Q: The target is a bacterial putative arylsulfate sulfotransferase-like protein, possibly one domain of it.

Target sequence: MRKHSVKIAGHQTSITLEDEFWAALQSIARTRAQTINDLVTEIDEGRGDHNLSSALRVFVLKTIQGNAQ

Starting minibinder: LITDEFIDIIYKIDNKKDEIEERYENGEELSEEEYAALMEDLYDQAFIEYAALLSEIGENHPRYVFLKRQVRAAAESKEAARARRLAAQ

Backbone model:
Amino acid sequence: MRKHSVKIAGHQTSITLEDEFWAALQSIARTRAQTINDLVTEIDEGRGDHNLSSALRVFVLKTIQGNAQ
Amino acid sequence: LITDEFIDIIYKIDNKKDEIEERYENGEELSEEEYAALMEDLYDQAFIEYAALLSEIGENHPRYVFLKRQVRAAAESKEAARARRLAAQ
């Protein structure tokens, strides 16, 4: 588990995420032709009451699963 | 489904963590030792739940690496909370 620095809406912030989840976020961002900052910002805007690190983990699981439920 | 169960555990643990953190930030409700004990119990719960879910899938499941990582992270976090609790005694 590692600390990662990202910029959200012009503010530097830090998230702590497992290496496997972080690598998946980077891969998703690359596939979407987005920066990691842009992807994290989008997820942050939609997270509601959940903390950002949990929202990121859930996003990865839903996105990489494709057809799993 | 395995993904729904995984997500349910993530949110359950997160909600409980937030409750403990809120009580600790108020200072008057929890001592350092009490906070660490609650975190130790929380991560023990996380370990048990993630490990049970991991036992339901094989190494070729697309979620295996993520779930195995969560099992290890929970164990490490539990031991860190235990060390903090013992230091606060």
């Amino acid at each position: 588990m590692r600390k990662h620095s990202v910029k959200i809406a012009g503010h530097q912030t830090s998230i702590t995420l497992e290496d496997e989840f972080w690598a998946a976020l980077q891969s998703i961002a690359r596939t979407r032709a987005q920066t990691i900052n842009d992807l994290v910002t989008e997820i942050d805007e939609g997270r509601g009451d959940h903390n950002l690190s949990s929202a990121l983990r859930v996003f990865v699981l839903k996105t990489i699963q494709g057809n799993a439920q | 489904l395995i993904t729904d169960e995984f997500i349910d555990i993530i949110y359950k643990i997160d909600n409980k963590k937030d409750e403990i953190e809120e009580r600790y930030e108020n200072g008057e409700e929890l001592s350092e030792e009490e906070y660490a004990a609650l975190m130790e119990d929380l991560y023990d719960q996380a370990f048990i739940e993630y490990a049970a879910l991991l036992s339901e899938i094989g190494e070729n499941h697309p979620r295996y690496v993520f779930l195995k990582r969560q099992v290890r992270a929970a164990a490490e976090s539990k031991e860190a909370a235990r060390a903090r609790r013992l230091a606060a005694q």

A: All structures and binding effects here are model predictions, so experiments might show something different.

Q: What does Arg69Ala do in the binder's third helix?

A: It is predicted to be strongly beneficial and becomes the baseline. Alanine still rests against target Glu18 and Glu20 but gives up the salt bridge to Glu20, which binder Arg72 now forms. A small side chain probably leaves room for that pairing.

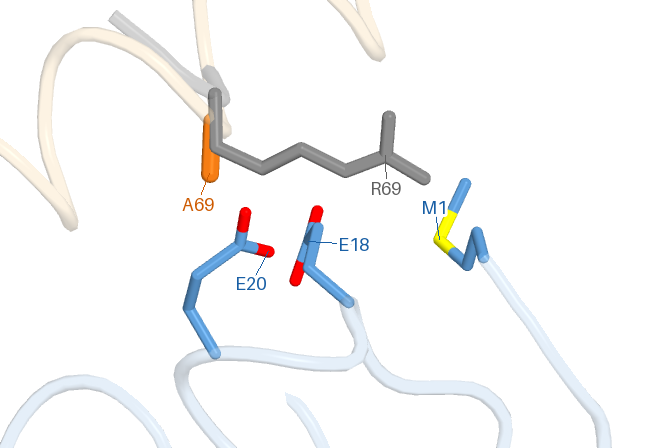
Arg69Ala, with the old side chain in gray, the new one in orange, and target Met1, Glu18 and Glu20 in blue. In every panel, a dashed line is a polar contact in that particular model; some don't hold up in repeat predictions, and the text doesn't count them.

Q: What about Ala73Ser, one turn along?

A: This is predicted to be beneficial, and it joins the baseline. Alanine simply touches target Glu18, whereas serine also hydrogen-bonds to it and reaches target Met1. A small hydroxyl seems well suited to this acidic neighbor.

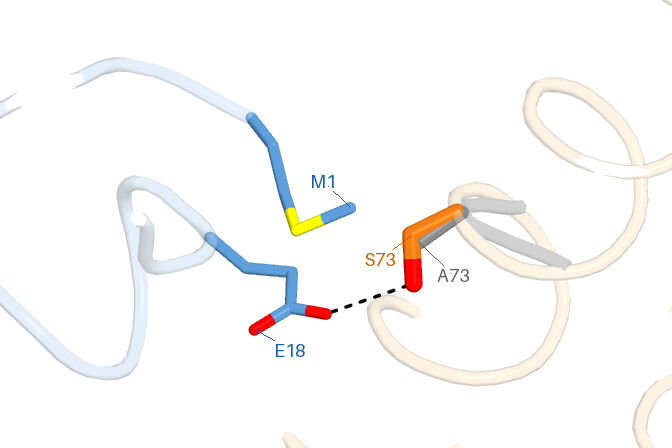
Ala73Ser beside target Met1 and Glu18.

Q: How does Asp14Val fare in the first helix?

A: It is predicted to be strongly deleterious, so aspartate stays. Asp14 hydrogen-bonds to target Asn51 and Ser54, which valine's side chain cannot do. Losing that polar anchor is a plausible cause, but the variant cannot be placed reliably on the target, so its contacts are unknown.

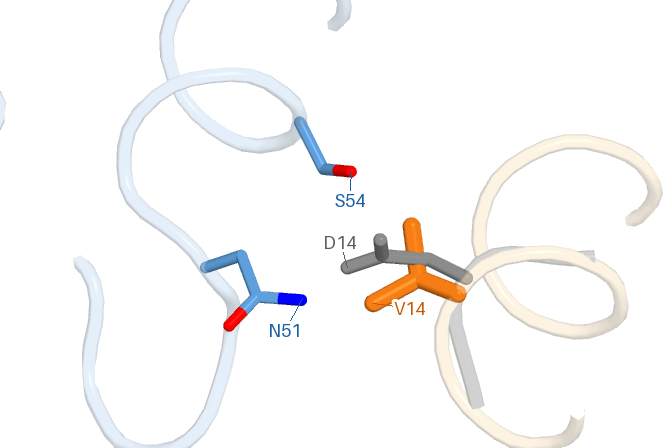
Asp14Val laid onto the baseline's pose, with target Asn51 and Ser54.

Q: And Gln70Tyr, in the third helix?

A: The predicted effect is strongly deleterious, and glutamine is retained. Both residues lie against target Phe21, and tyrosine also reaches Arg57. Elsewhere, binder Arg63 trades a hydrogen bond for a packing contact, while Ile10 and Ser73 lose touch with target Ser54 and Met1, respectively. The bulky ring may shift how the helices sit.

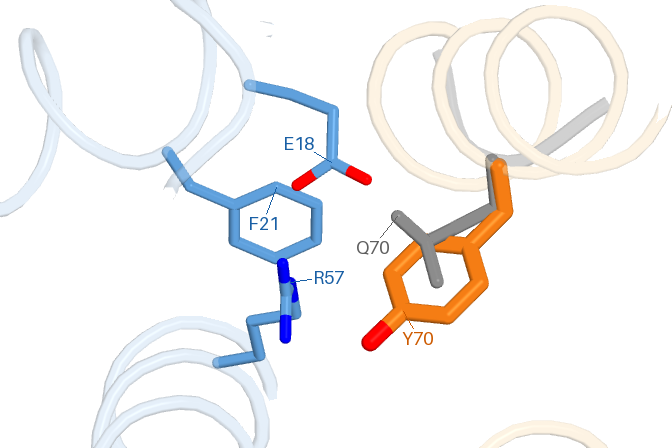
Gln70Tyr among target Glu18, Phe21 and Arg57.

Q: What happens with Arg63Val, earlier in that helix?

A: Valine is predicted to be beneficial and is carried forward. Arginine hydrogen-bonds to the target backbone at Leu61 and Ile64 and leans on Ile64 and Gln65; valine just packs against Leu61. Binder Asp4 gains a hydrogen bond to target Gln65, and binder Ile7 now meets Leu61. A compact nonpolar residue may let the first helix settle onto this hydrophobic patch.

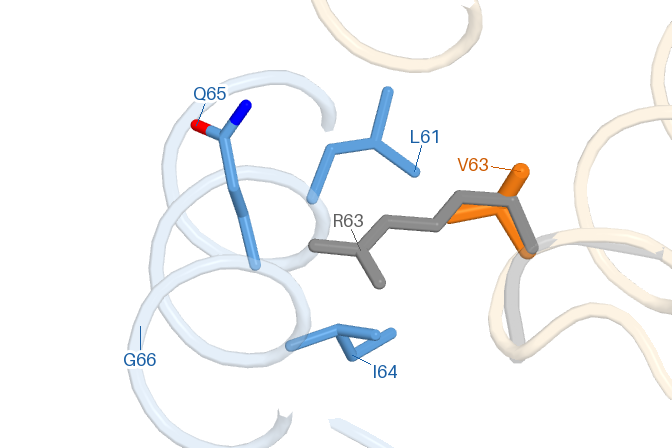
Arg63Val with target Leu61, Ile64, Gln65 and Gly66.

Q: How about Phe6Thr in the first helix?

A: It is predicted to be neutral, leaving the baseline unchanged. Threonine preserves the contact with target Leu61, so an aromatic ring appears unnecessary. Among other shifts, binder Pro62 gains contact with target Ala68, and binder Asp4 loses its hydrogen bond.

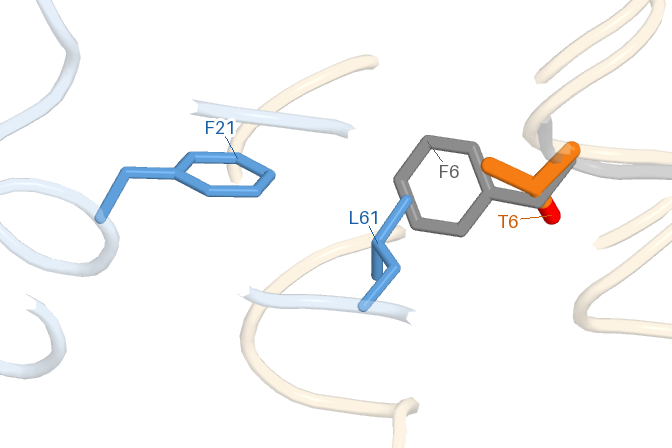
Phe6Thr near target Phe21 and Leu61.

Q: What does Tyr11Phe do on the same helix?

A: The prediction is neutral, and tyrosine stays. Either ring sits against target His50 and Val58, suggesting that the hydroxyl contributes little.

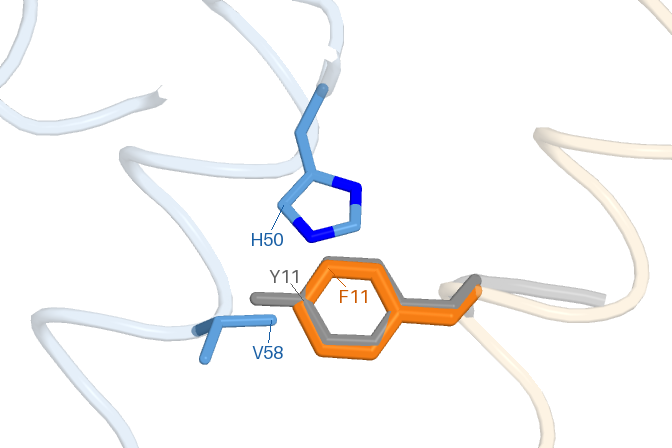
Tyr11Phe beside target His50 and Val58.

Q: Back at binder position 69, what about Ala69His?

A: Histidine is predicted to be strongly deleterious and is not kept. It retains alanine's contacts with target Glu18 and Glu20 and adds a hydrogen bond to Glu20. However, binder Arg72 loses its salt bridge, and Ser73 no longer bonds to or touches target Glu18. The ring seems to displace more useful interactions than it supplies.

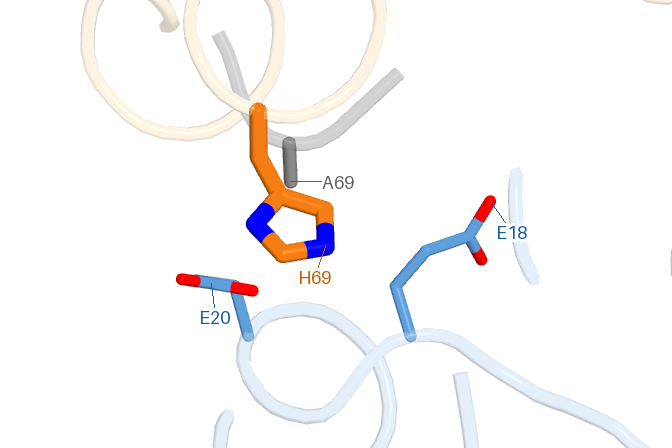
Ala69His with target Glu18 and Glu20.

Q: How does Tyr11Leu compare with the baseline?

A: It is predicted to be neutral, so the baseline stands. Leucine covers target His50 and Val58 as tyrosine does, although binder Ile10 loses contact with Val58. Hydrophobic bulk apparently suffices here, with or without a ring.

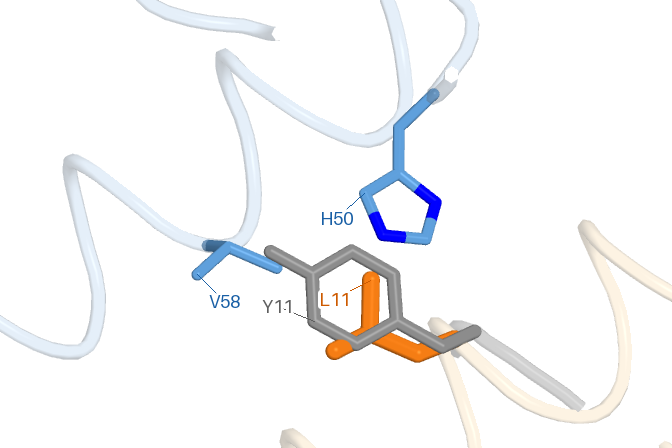
Tyr11Leu next to target His50 and Val58.

Q: And Asp18Glu, farther along the first helix?

A: A neutral effect is predicted, and aspartate remains. It only grazes target Asn51, and the longer glutamate merely brushes Asp49 and Asn51. The charge is conserved at what looks like a peripheral position.

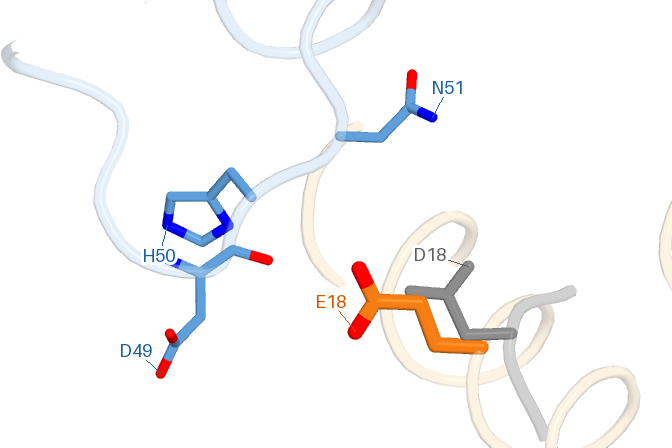
Asp18Glu near target Asp49, His50 and Asn51.

Q: What comes of Val65His in the third helix?

A: This variant is predicted to be neutral and is set aside. Both side chains scarcely reach target Glu20, so histidine's capacity for hydrogen bonding seems to go unused.

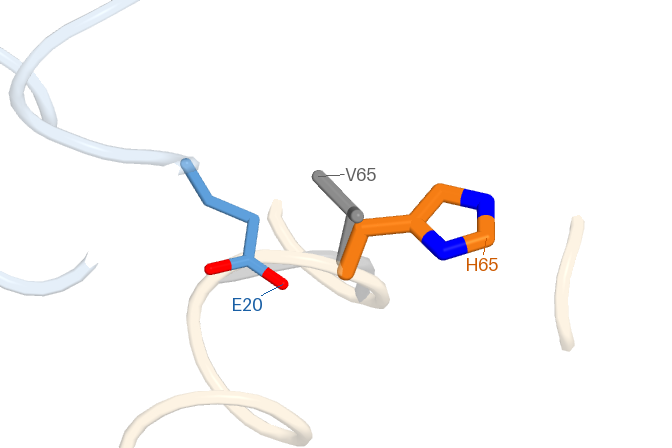
Val65His beside target Glu20.

Q: And Val65Leu at the same position?

A: Leucine is also predicted to be neutral, so valine stays. Contact with target Glu20 remains marginal, which may explain why both polar and nonpolar residues are tolerated.

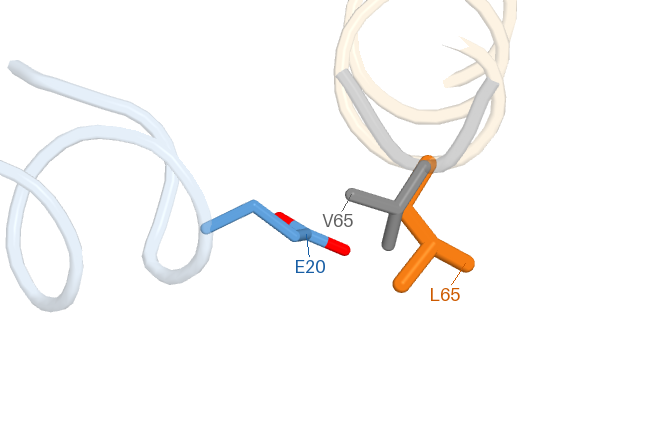
Val65Leu with target Glu20.

Q: What is the effect of Val63Ile?

A: It is predicted to be neutral, and the baseline keeps valine. Isoleucine meets the same target residue, Leu61, and its extra carbon finds no new partner. Either branched nonpolar side chain appears to fit.

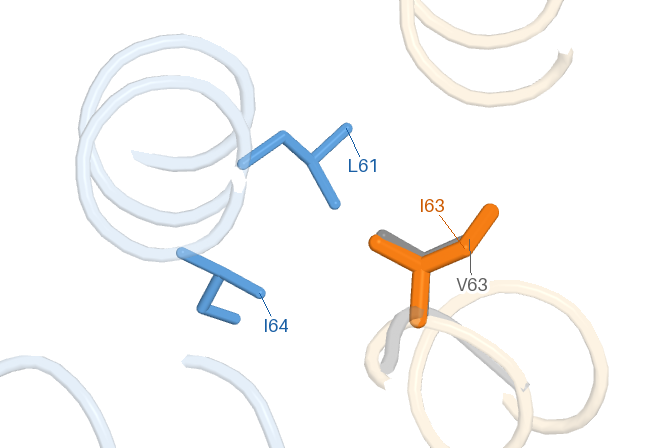
Val63Ile near target Leu61 and Ile64.

Q: How does Ile10Leu fare in the first helix?

A: The swap is predicted to be neutral and is not adopted. Leucine keeps isoleucine's packing against target Ser54 and Val58 and extends to Arg57. Touching an additional residue need not improve a design.

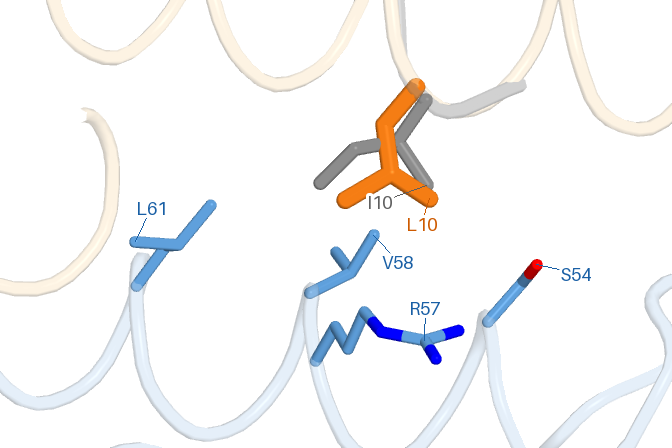
Ile10Leu among target Ser54, Arg57, Val58 and Leu61.

Q: What about Phe6Arg?

A: Arginine is predicted to be deleterious, so phenylalanine remains. The contact with target Leu61 disappears, and arginine finds no stable partner. Nearby contacts rearrange: binder Thr3 leaves target Leu61 and Gln65, and binder Asp4 loses its hydrogen bond. Gains such as a salt bridge from binder Asp8 to target Lys62 do not compensate. Since threonine is tolerated, the likely problem is a long, charged side chain facing a hydrophobic surface.

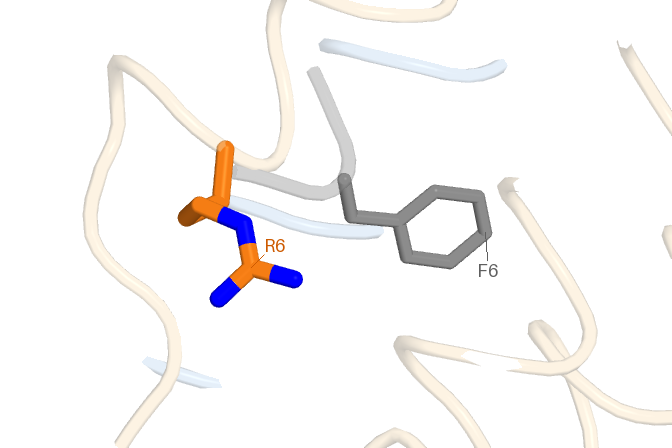
Phe6Arg with the old binder laid onto the new pose and no target residue close enough to draw.

Q: What does Ser77Gln do in the third helix?

A: Its predicted effect is neutral, and serine is kept. Glutamine turns a glancing contact with target Met1 into fuller packing, but a residue at the end of the chain may offer little grip.

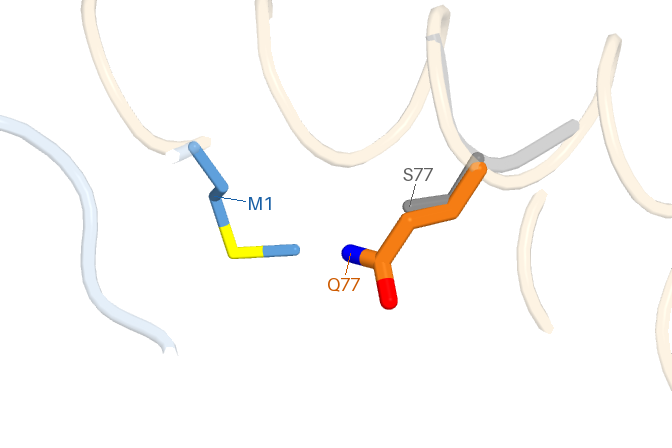
Ser77Gln beside target Met1.

Q: And Thr3Tyr, at the start of the first helix?

A: This is predicted to be neutral, so threonine stays. Threonine touches target Leu61 and Gln65, whereas tyrosine touches Ile64 and Gln65, and binder Asp4 loses its hydrogen bond. The gains and losses may roughly cancel.

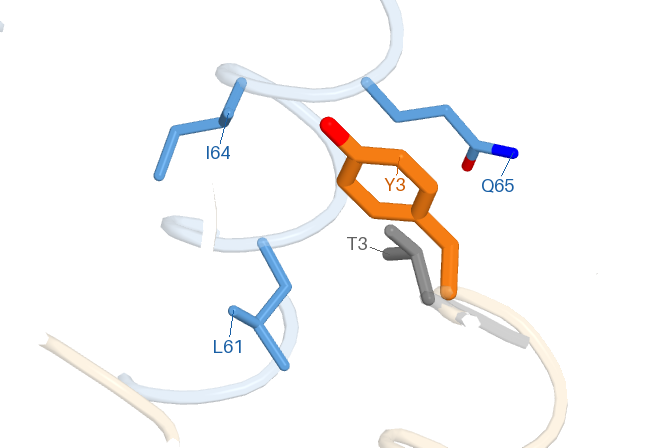
Thr3Tyr with target Leu61, Ile64 and Gln65.

Q: What happens with Ala69Asn?

A: Asparagine is predicted to be deleterious, and alanine holds its place. The amide hydrogen-bonds to target Glu20, but alanine's contact with Glu18 is lost. As with histidine, binder Arg72 loses its salt bridge and Ser73 its hold on target Glu18. Arginine, histidine and asparagine here all engage Glu20 directly, apparently at the expense of binder Arg72.

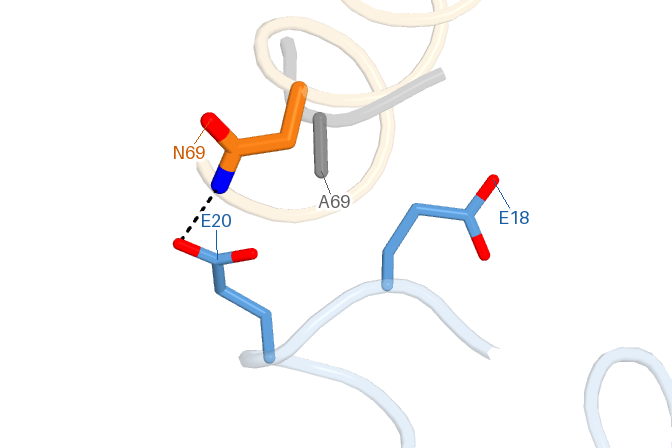
Ala69Asn beside target Glu18 and Glu20.

Q: Which design is best overall?

A: It carries Arg63Val+Ala73Ser along with Arg69Ala, a combination predicted to be strongly beneficial relative to the start, with a confidently modelled interface.

Final sequence: LITDEFIDIIYKIDNKKDEIEERYENGEELSEEEYAALMEDLYDQAFIEYAALLSEIGENHPVYVFLKAQVRSAAESKEAARARRLAAQ

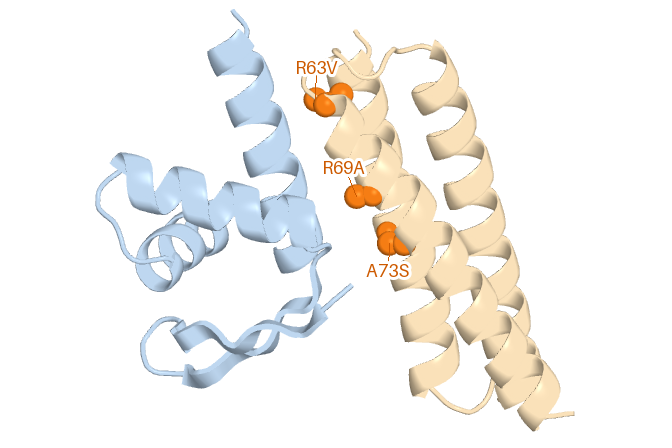
The whole complex, with the target in pale blue, the binder in pale orange and the side chains from Arg63Val+Arg69Ala+Ala73Ser as orange spheres.

Q: What does this target want from a binder?

A: The predictions favor nonpolar packing from two helices, flanked by polar anchors. Binder Phe6, Ile7, Ile10, Tyr11 and Val63 cover the region around target Val58 and Leu61. Position 63 suits valine or isoleucine, position 11 accepts a ring or leucine, and position 6 tolerates threonine. Binder Phe66 lies against target Phe21, Ala24, Val60, Leu61 and Ile64, as well as Glu20, and looks central, though no variant tests it.

For the anchors, they favor binder Asp14 bonding to target Ser54, binder Ser73 bonding to target Glu18, and a small Ala69 that leaves target Glu20 available to binder Arg72. Binder positions 18, 65 and 77 seem indifferent to the substitutions tried.

The predictions argue against larger polar residues at binder position 69, arginine at 6 or 63, valine at 14 and tyrosine at 70. A new hydrogen bond appears worthwhile on this surface when it leaves the neighboring anchors intact.